Substitutions in a nanobody directed at a Hyphomonas ester cyclase

The target was an ester cyclase from Hyphomonas sp., or possibly one domain of that protein.

Target sequence: FAHPRYEMHGGGQVFDGEAAVRRYFELSRTPFPDQDNEIISIAVDEATDKLLVEFWLTGTHTGPLQVGKTMIEPTGRRFKVRMAATFEFAPGSDRIICERPYYDQGAVLRALDLV

The site spanned helices, strands and loops. It combined nonpolar residues such as Phe25, Phe32, Phe55 and Phe87 with charged and polar ones such as Arg22, Asp36 and Asn37. The binder was a nanobody of 125 residues, initially without a confident pose on the target.

Starting sequence: QVQLVESGGGLVQAGGSLRLACIASGRISSVNLLAWFRQAPGKEREFVAAIDVRNGNTYYGESVKGRFTISRDNAKNTVYLQMNRLKPEDTAVYFCAALELRFFGLSAAMLEVFWGQGTQVTVSS

Structure prediction before any mutation:
């Protein structure tokens, strides 16, 4: 059994356990359900068995987007931003137990012409 | 689902060579990387090599760089690991893996891994 853990903003916001991670993923998909990726590079930290992946993240704003207390209706605009994430493996697991994304949310908002 | 079947493991003397093969089948179109990992007894699983299925770029763990070569035969949906100048430290079960980067919302990503059953490589001194 993997113990999934999701850490954001360099450890400032942590979702630990399968239920917490799943709930965050479900809520996060709503504004950009067609998100996709294009890998730029992969690095391996062999001492800790981590993969570091840099990639383009793309999507279309076709669902409601929560920004602070404001709900922004779909704009139909596309974004393509550079993102990185780290992934840790659990022994004997067929799923990654931890993901630490690094991205600039402001870049997404600017691509959507919202700031 | 992706199914992976490894072959080519065995016993070889130090300094020798061995070629592993992995046949991939099933839902391969969503896979980002085909990779090899290894696990020695009592140790954690270690990344060995990967190949990007879309552009062919290759990636290697530091301990095998320059000695191992990952390659792919698209016509047979087969990935290979050519292992040269083998050392006793290379003794392990070698697993083929298919890696899919999946997205769940604005900033969430998951790396889903599908494993083969493994093939034993033993390097004698």

All structures and binding outcomes here were computed, and none was measured experimentally. Each candidate was made from, and compared with, the best design so far, called the incumbent. Numbering runs sequentially along each chain and follows no antibody scheme.

Candidate 1. Changing glycine 105 to methionine, in the binder's CDR3 loop, left predicted affinity about the same. The nanobody had no reliable placement with either residue, so a flexible nonpolar side chain here was apparently not enough to anchor it. The starting design remained the incumbent.

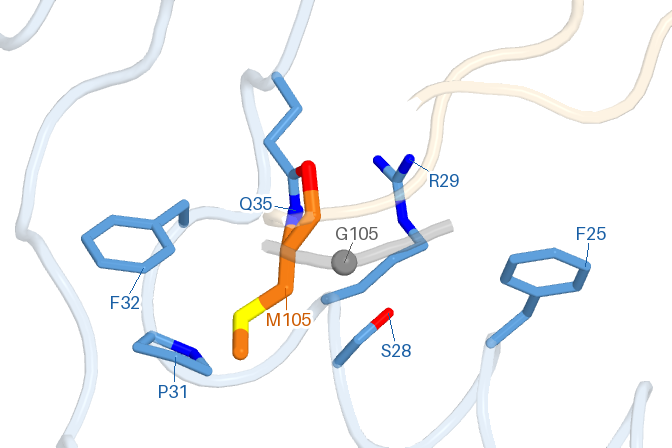
Glycine 105 to methionine is shown near target Phe25, Ser28 and Phe32, with the old side chain gray, the new one orange and target residues blue. These views use one predicted model apiece and draw its polar contacts as dashes; a bond that most other predictions lack is treated as absent in the text.

Candidate 2. Substituting glycine 105 to proline also made little difference to predicted binding. Proline restricts the backbone where glycine leaves it free, but the pose stayed uncertain, and the substitution was dropped.

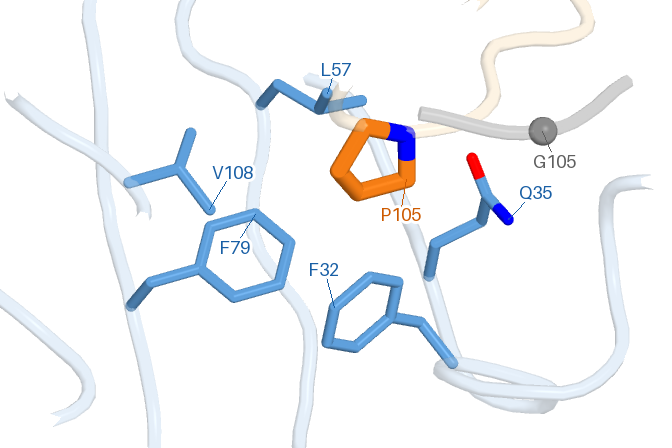
Glycine 105 to proline is shown near target Phe32, Gln35 and Leu57, with the old binder laid onto the new pose.

Candidate 3. With glycine 105 to tryptophan and glutamate 112 to leucine, both in CDR3, the modelled interface improved. A defined pose emerged, in which Trp105 lay against target Phe32 and Leu65, and Leu112 against target Ile96. Both substitutions offered nonpolar surface to nonpolar partners, which plausibly settled the loop, although their shares could not be separated. This candidate became the incumbent.

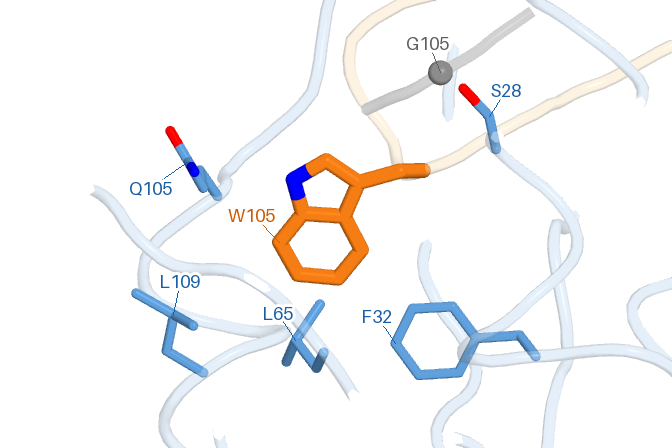
Glycine 105 to tryptophan is shown near target Phe32, Leu65 and Leu109, with the old binder laid onto the new pose.

Candidate 4. Predicted affinity fell on changing aspartate 52 to asparagine in CDR2. The aspartate had only grazed target Ile39, yet with its neutral counterpart the pose became uncertain. So light a contact did not explain the loss, and the charge may have mattered for the shape of the binder's own loop. Asp52 was retained.

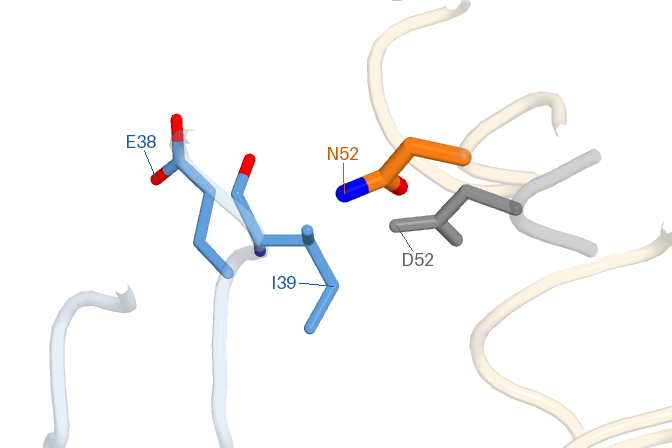
Aspartate 52 to asparagine is shown beside target Glu38 and Ile39.

Candidate 5. Leucine 99 to phenylalanine, at the start of CDR3, left predicted binding essentially unchanged. The ring rested on target Leu51, which leucine had only brushed, and binder Phe103 gained packing on target Val53 and Phe87. However, binder Asn32 and the backbone of Leu101 lost their hydrogen bonds to target Asn37. Gains and losses may have cancelled, and the incumbent stood.

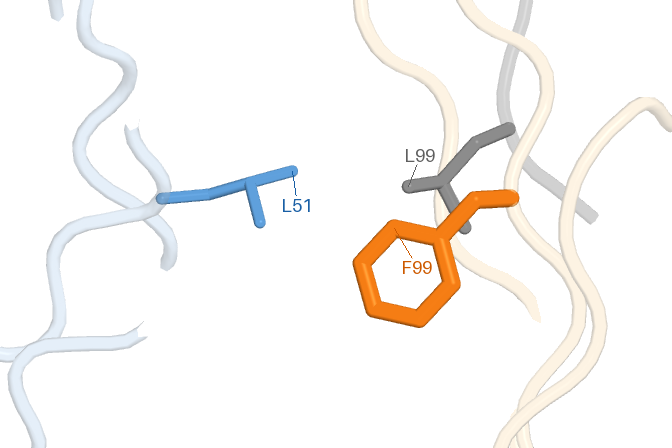
Leucine 99 to phenylalanine is shown beside target Leu51.

Candidate 6. When leucine 33 to tyrosine in CDR1 was paired with arginine 54 to glycine in CDR2, the modelled interface deteriorated sharply. Leu33 had packed against target Ile42, and Arg54 had formed a salt bridge with target Asp36. The candidate had no dependable pose. Crowding by tyrosine, loss of the charge pair, or both could have been responsible, and neither substitution was kept.

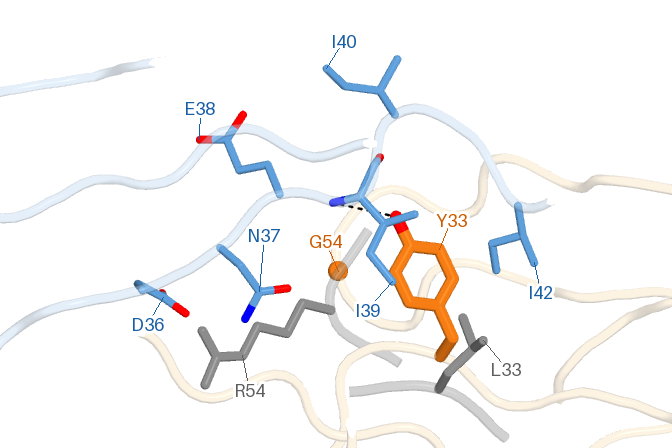
Leucine 33 to tyrosine and arginine 54 to glycine are shown along target Asp36 to Ile40 and Ile42.

Candidate 7. Arginine 102 to leucine, in CDR3, made predicted binding much stronger. The arginine had sat close to target Arg29, a like charge, whereas leucine packed against target Phe25. The pose shifted, bringing binder framework residue Arg45 onto target Phe1 and Phe89, and binder Phe47 onto target Leu51, while some CDR3 contacts were given up. Trading repulsion for nonpolar packing probably allowed a better seating. This became the incumbent.

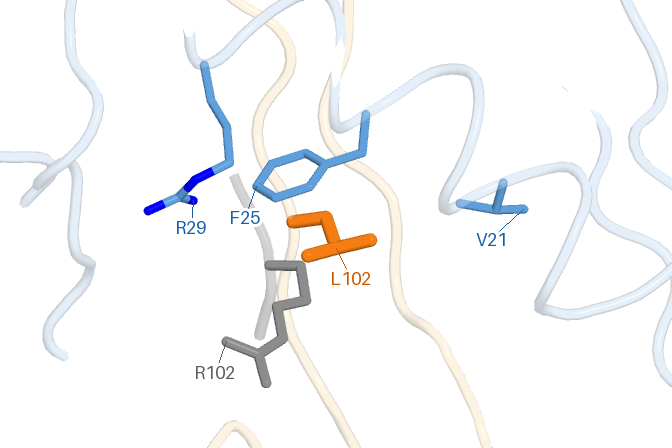
Arginine 102 to leucine is shown near target Val21, Phe25 and Arg29.

Candidate 8. Predicted binding was weaker after changing tryptophan 105 to proline. The indole ring had spanned target Phe32, Leu65 and Val108. Proline kept Phe32 and met Gln35 but reached neither aliphatic residue, and binder Val113 lost a backbone hydrogen bond to target Tyr6. Despite some new contacts from neighbouring residues, this patch seemed to favor the broad aromatic surface, and Trp105 stayed.

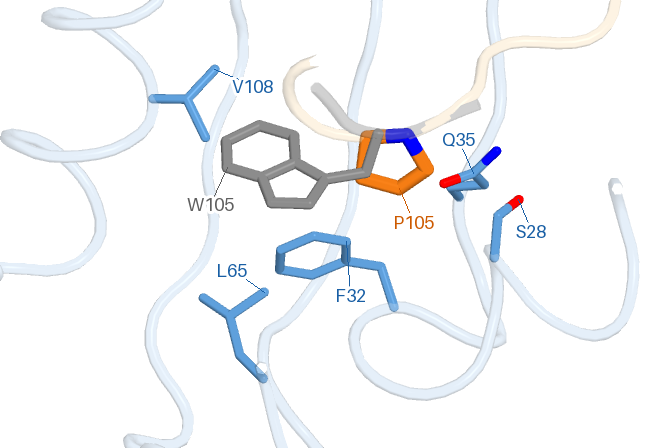
Tryptophan 105 to proline is shown near target Phe32, Gln35, Leu65 and Val108.

Candidate 9. On changing leucine 112 to tryptophan, predicted affinity fell. Leucine, which by then lay against target Tyr6 and Val21, gave way to a ring that contacted Pro4 and Glu18 instead. Binder Arg45 also came away from target Phe1 and Phe89. Tryptophan was probably too large for the space that leucine occupied, and the incumbent was kept.

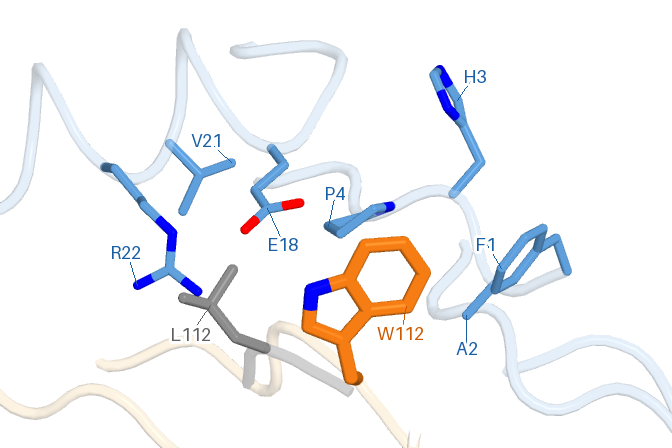
Leucine 112 to tryptophan is shown near target Pro4, Glu18, Val21 and Arg22.

Candidate 10. Arginine 54 to phenylalanine produced a large fall in predicted affinity. Arginine had paired with target Asp36 and donated a hydrogen bond to the backbone of target Asn37. Phenylalanine could do neither, and the nanobody could no longer be placed with confidence. As the only change, it pointed to Arg54 as a polar anchor, and the arginine was retained.

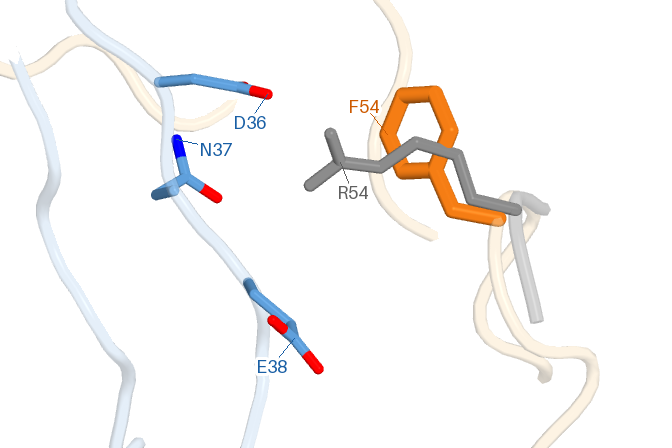
Arginine 54 to phenylalanine is shown beside target Asp36, Asn37 and Glu38, with the variant laid onto the earlier pose.

Candidate 11. Combining arginine 54 to proline with glutamate 100 to alanine, in CDR3, made predicted binding much weaker. The pair removed the salt bridges from Arg54 to target Asp36 and from Glu100 to target Arg22, and no reliable pose remained. Since replacing Arg54 alone had been similarly damaging, the result said little about Glu100. Both substitutions were discarded.

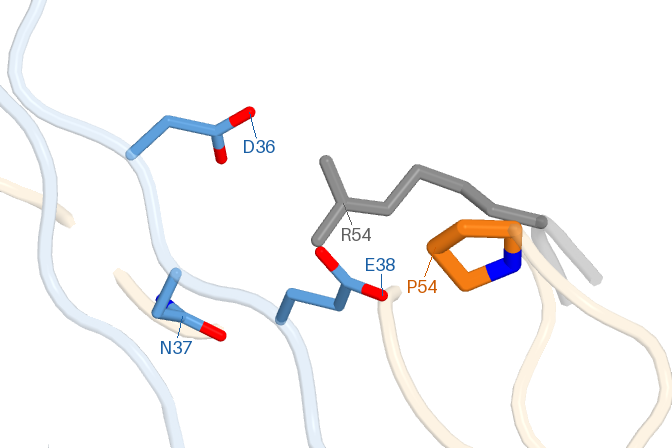
Arginine 54 to proline is shown beside target Asp36, Asn37 and Glu38, with the variant laid onto the earlier pose.

Candidate 12. The modelled interface improved with phenylalanine 103 to alanine in CDR3. The ring had contacted target Leu57, Met83, Pro101 and Tyr103, while alanine sat against target Phe55. Next door, binder Phe104 reached target Leu27, and Trp105 gained packing and a backbone hydrogen bond at target Ser28, although framework contacts with target Phe1 were lost. The smaller residue may have let the loop settle against the helix. This candidate became the incumbent.

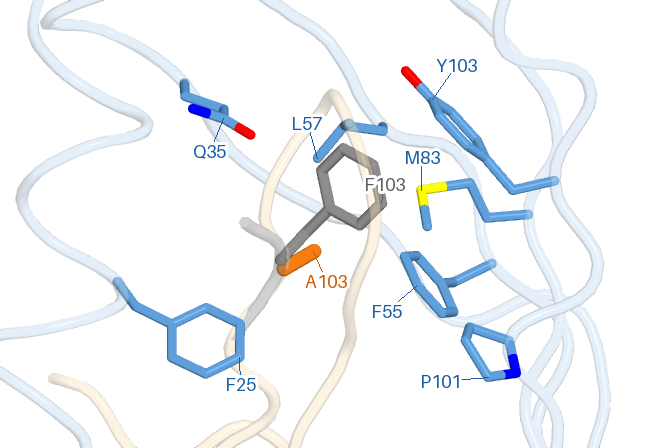
Phenylalanine 103 to alanine is shown among target Phe55, Leu57, Met83, Pro101 and Tyr103.

Candidate 13. Predicted affinity rose with serine 107 to glycine in CDR3. Serine had made only glancing contact with target His9, Pro101 and Tyr103, and glycine was similarly marginal at Met83, Pro101 and Tyr103. Binder Ala103 gained a backbone hydrogen bond to target Gln35, while Trp105 left target Pro31. The benefit probably came from added backbone freedom, and the substitution was carried into the new incumbent.

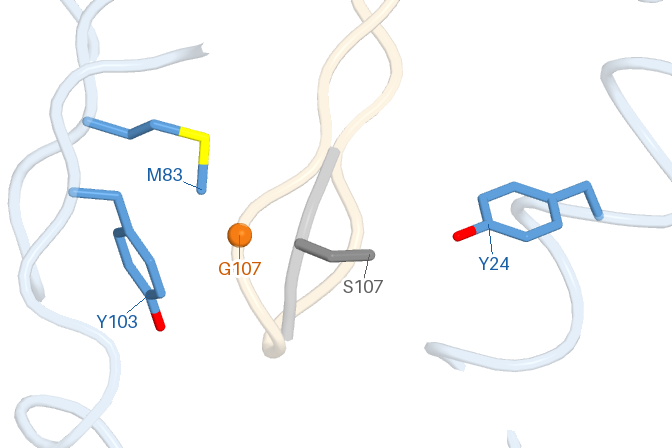
Serine 107 to glycine is shown near target Tyr24, Met83 and Tyr103.

Candidate 14. With glutamate 100 to methionine and phenylalanine 104 to isoleucine, both in CDR3, the modelled interface deteriorated greatly. Methionine lost the salt bridge to target Arg22 and found no stable partner. Isoleucine kept target Tyr24, Phe25 and Ser28 but missed Leu27, and the backbone hydrogen bonds of binder Ala103 and Trp105 were lost or rearranged. The missing charge pair was a plausible cause, but it was not isolated. The incumbent stood.

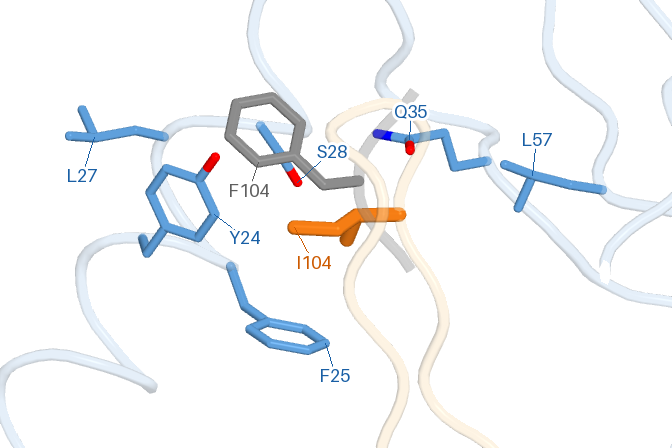
Phenylalanine 104 to isoleucine is shown near target Tyr24, Phe25, Leu27 and Ser28.

Candidate 15. Alanine 108 to glycine, in CDR3, had no clear effect on predicted binding. The methyl group had packed against target Met8 and Phe25, whereas glycine only skimmed these residues and Met83. That packing appeared to contribute little, but with nothing gained, Ala108 stayed.

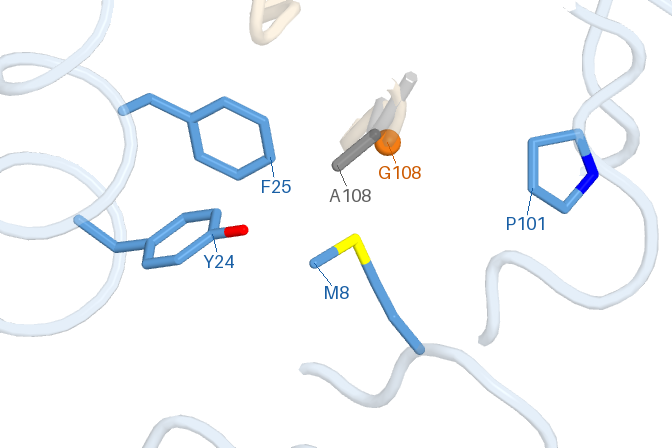
Alanine 108 to glycine is shown near target Met8, Tyr24 and Phe25.

Candidate 16. Predicted affinity held about level after changing phenylalanine 104 to glycine. The ring's packing on target Tyr24, Phe25, Leu27 and Ser28 gave way to faint contacts. Binder Ala103 gained target Met83 and binder Ala108 gained target Tyr24, which perhaps compensated. The ring thus seemed dispensable, implicating either the loss of Glu100 or a poor fit of branched isoleucine in candidate 14. The incumbent was unchanged.

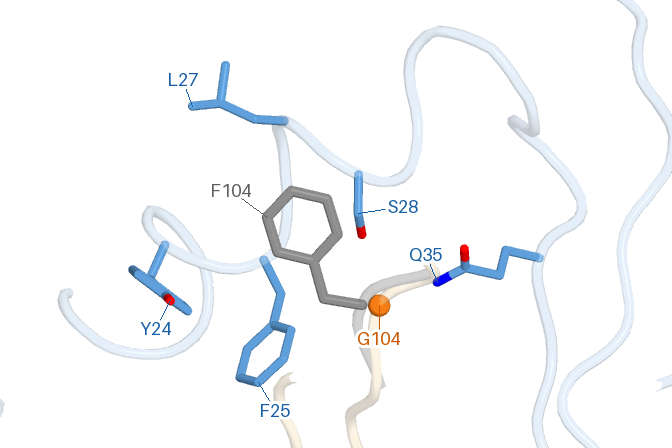
Phenylalanine 104 to glycine is shown near target Tyr24, Phe25, Leu27, Ser28 and Gln35.

Candidate 17. Leucine 33 to phenylalanine together with alanine 103 to leucine left predicted binding far weaker. Leu33 had rested on target Ile39 and Ile42, and Ala103 had packed on target Phe55 while bonding through its backbone to Gln35. With both enlarged, the pose became uncertain. Crowding was plausible at either position, although the still larger phenylalanine at 103 had earlier permitted a pose. Neither substitution was adopted.

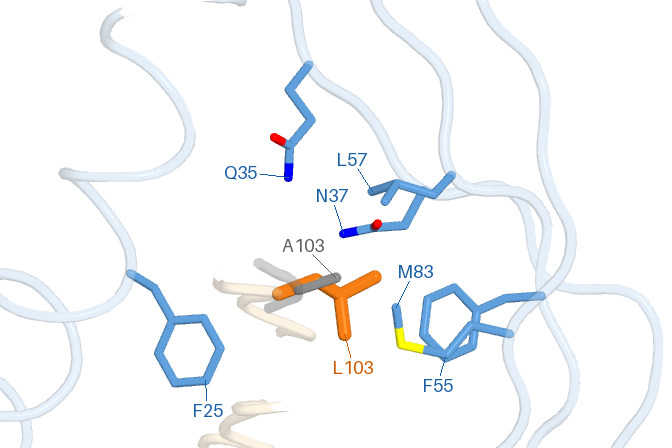
Alanine 103 to leucine is shown near target Gln35, Phe55 and Met83, with the variant laid onto the earlier pose.

Candidate 18. Predicted affinity fell steeply with alanine 109 to glutamine in CDR3. Alanine had sat loosely in a largely nonpolar hollow that included target Met8, Phe25, Phe55, Met83 and Phe87. Glutamine packed against part of this lining and made a backbone hydrogen bond to target Tyr6. However, binder Glu100 lost its salt bridge to target Arg22, Leu101 its hydrogen bond to Asn37, and Leu102 its packing on Phe25. The longer, polar side chain probably displaced the loop, and it was not kept.

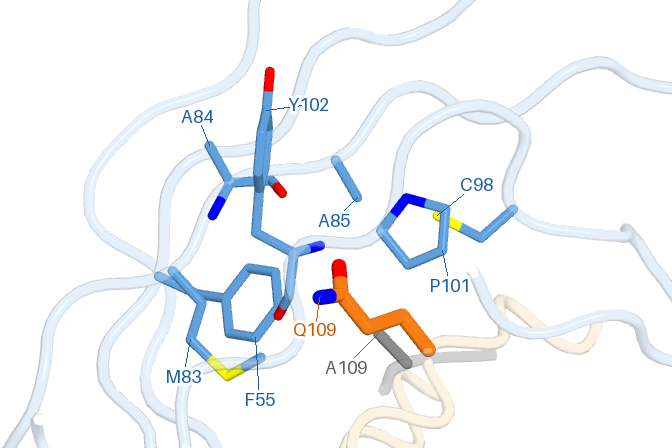
Alanine 109 to glutamine is shown among target Phe55, Met83, Ala85 and Pro101.

The best design overall was candidate 13, which had a confident pose and much stronger predicted binding than the start. It carried arginine 102 to leucine, phenylalanine 103 to alanine, glycine 105 to tryptophan, serine 107 to glycine and glutamate 112 to leucine, all in CDR3.

Final sequence: QVQLVESGGGLVQAGGSLRLACIASGRISSVNLLAWFRQAPGKEREFVAAIDVRNGNTYYGESVKGRFTISRDNAKNTVYLQMNRLKPEDTAVYFCAALELLAFWLGAAMLLVFWGQGTQVTVSS

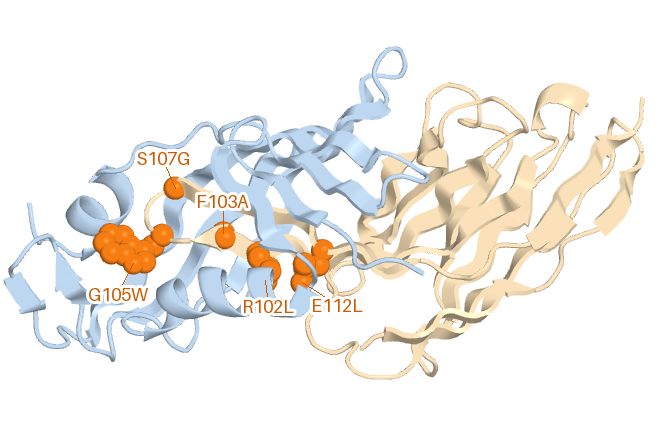
The whole final complex is shown with the target pale blue, the binder pale orange and the side chains that differ from the start as orange spheres.

The predictions favored a largely nonpolar CDR3, with leucine at 102 against target Phe25, a broad aromatic at 105 against Phe32, Leu65 and Val108, and a medium aliphatic residue at 112 against Tyr6 and Val21. Small residues were preferred at 103, 107 and 109, while 104 and 108 tolerated glycine. Binder Leu101 and Met110 added packing, as did framework Phe37, Phe47 and Trp115, though none of these was varied. The clearest polar requirement was Arg54 opposite target Asp36. Asp52 was also favored, and so, on less direct evidence, were Glu100 opposite target Arg22 and Leu33 against Ile39 and Ile42. The predictions argued against a positive charge at 102 near target Arg29, bulk at 103 or 112, a long polar side chain at 109, and giving up either salt bridge.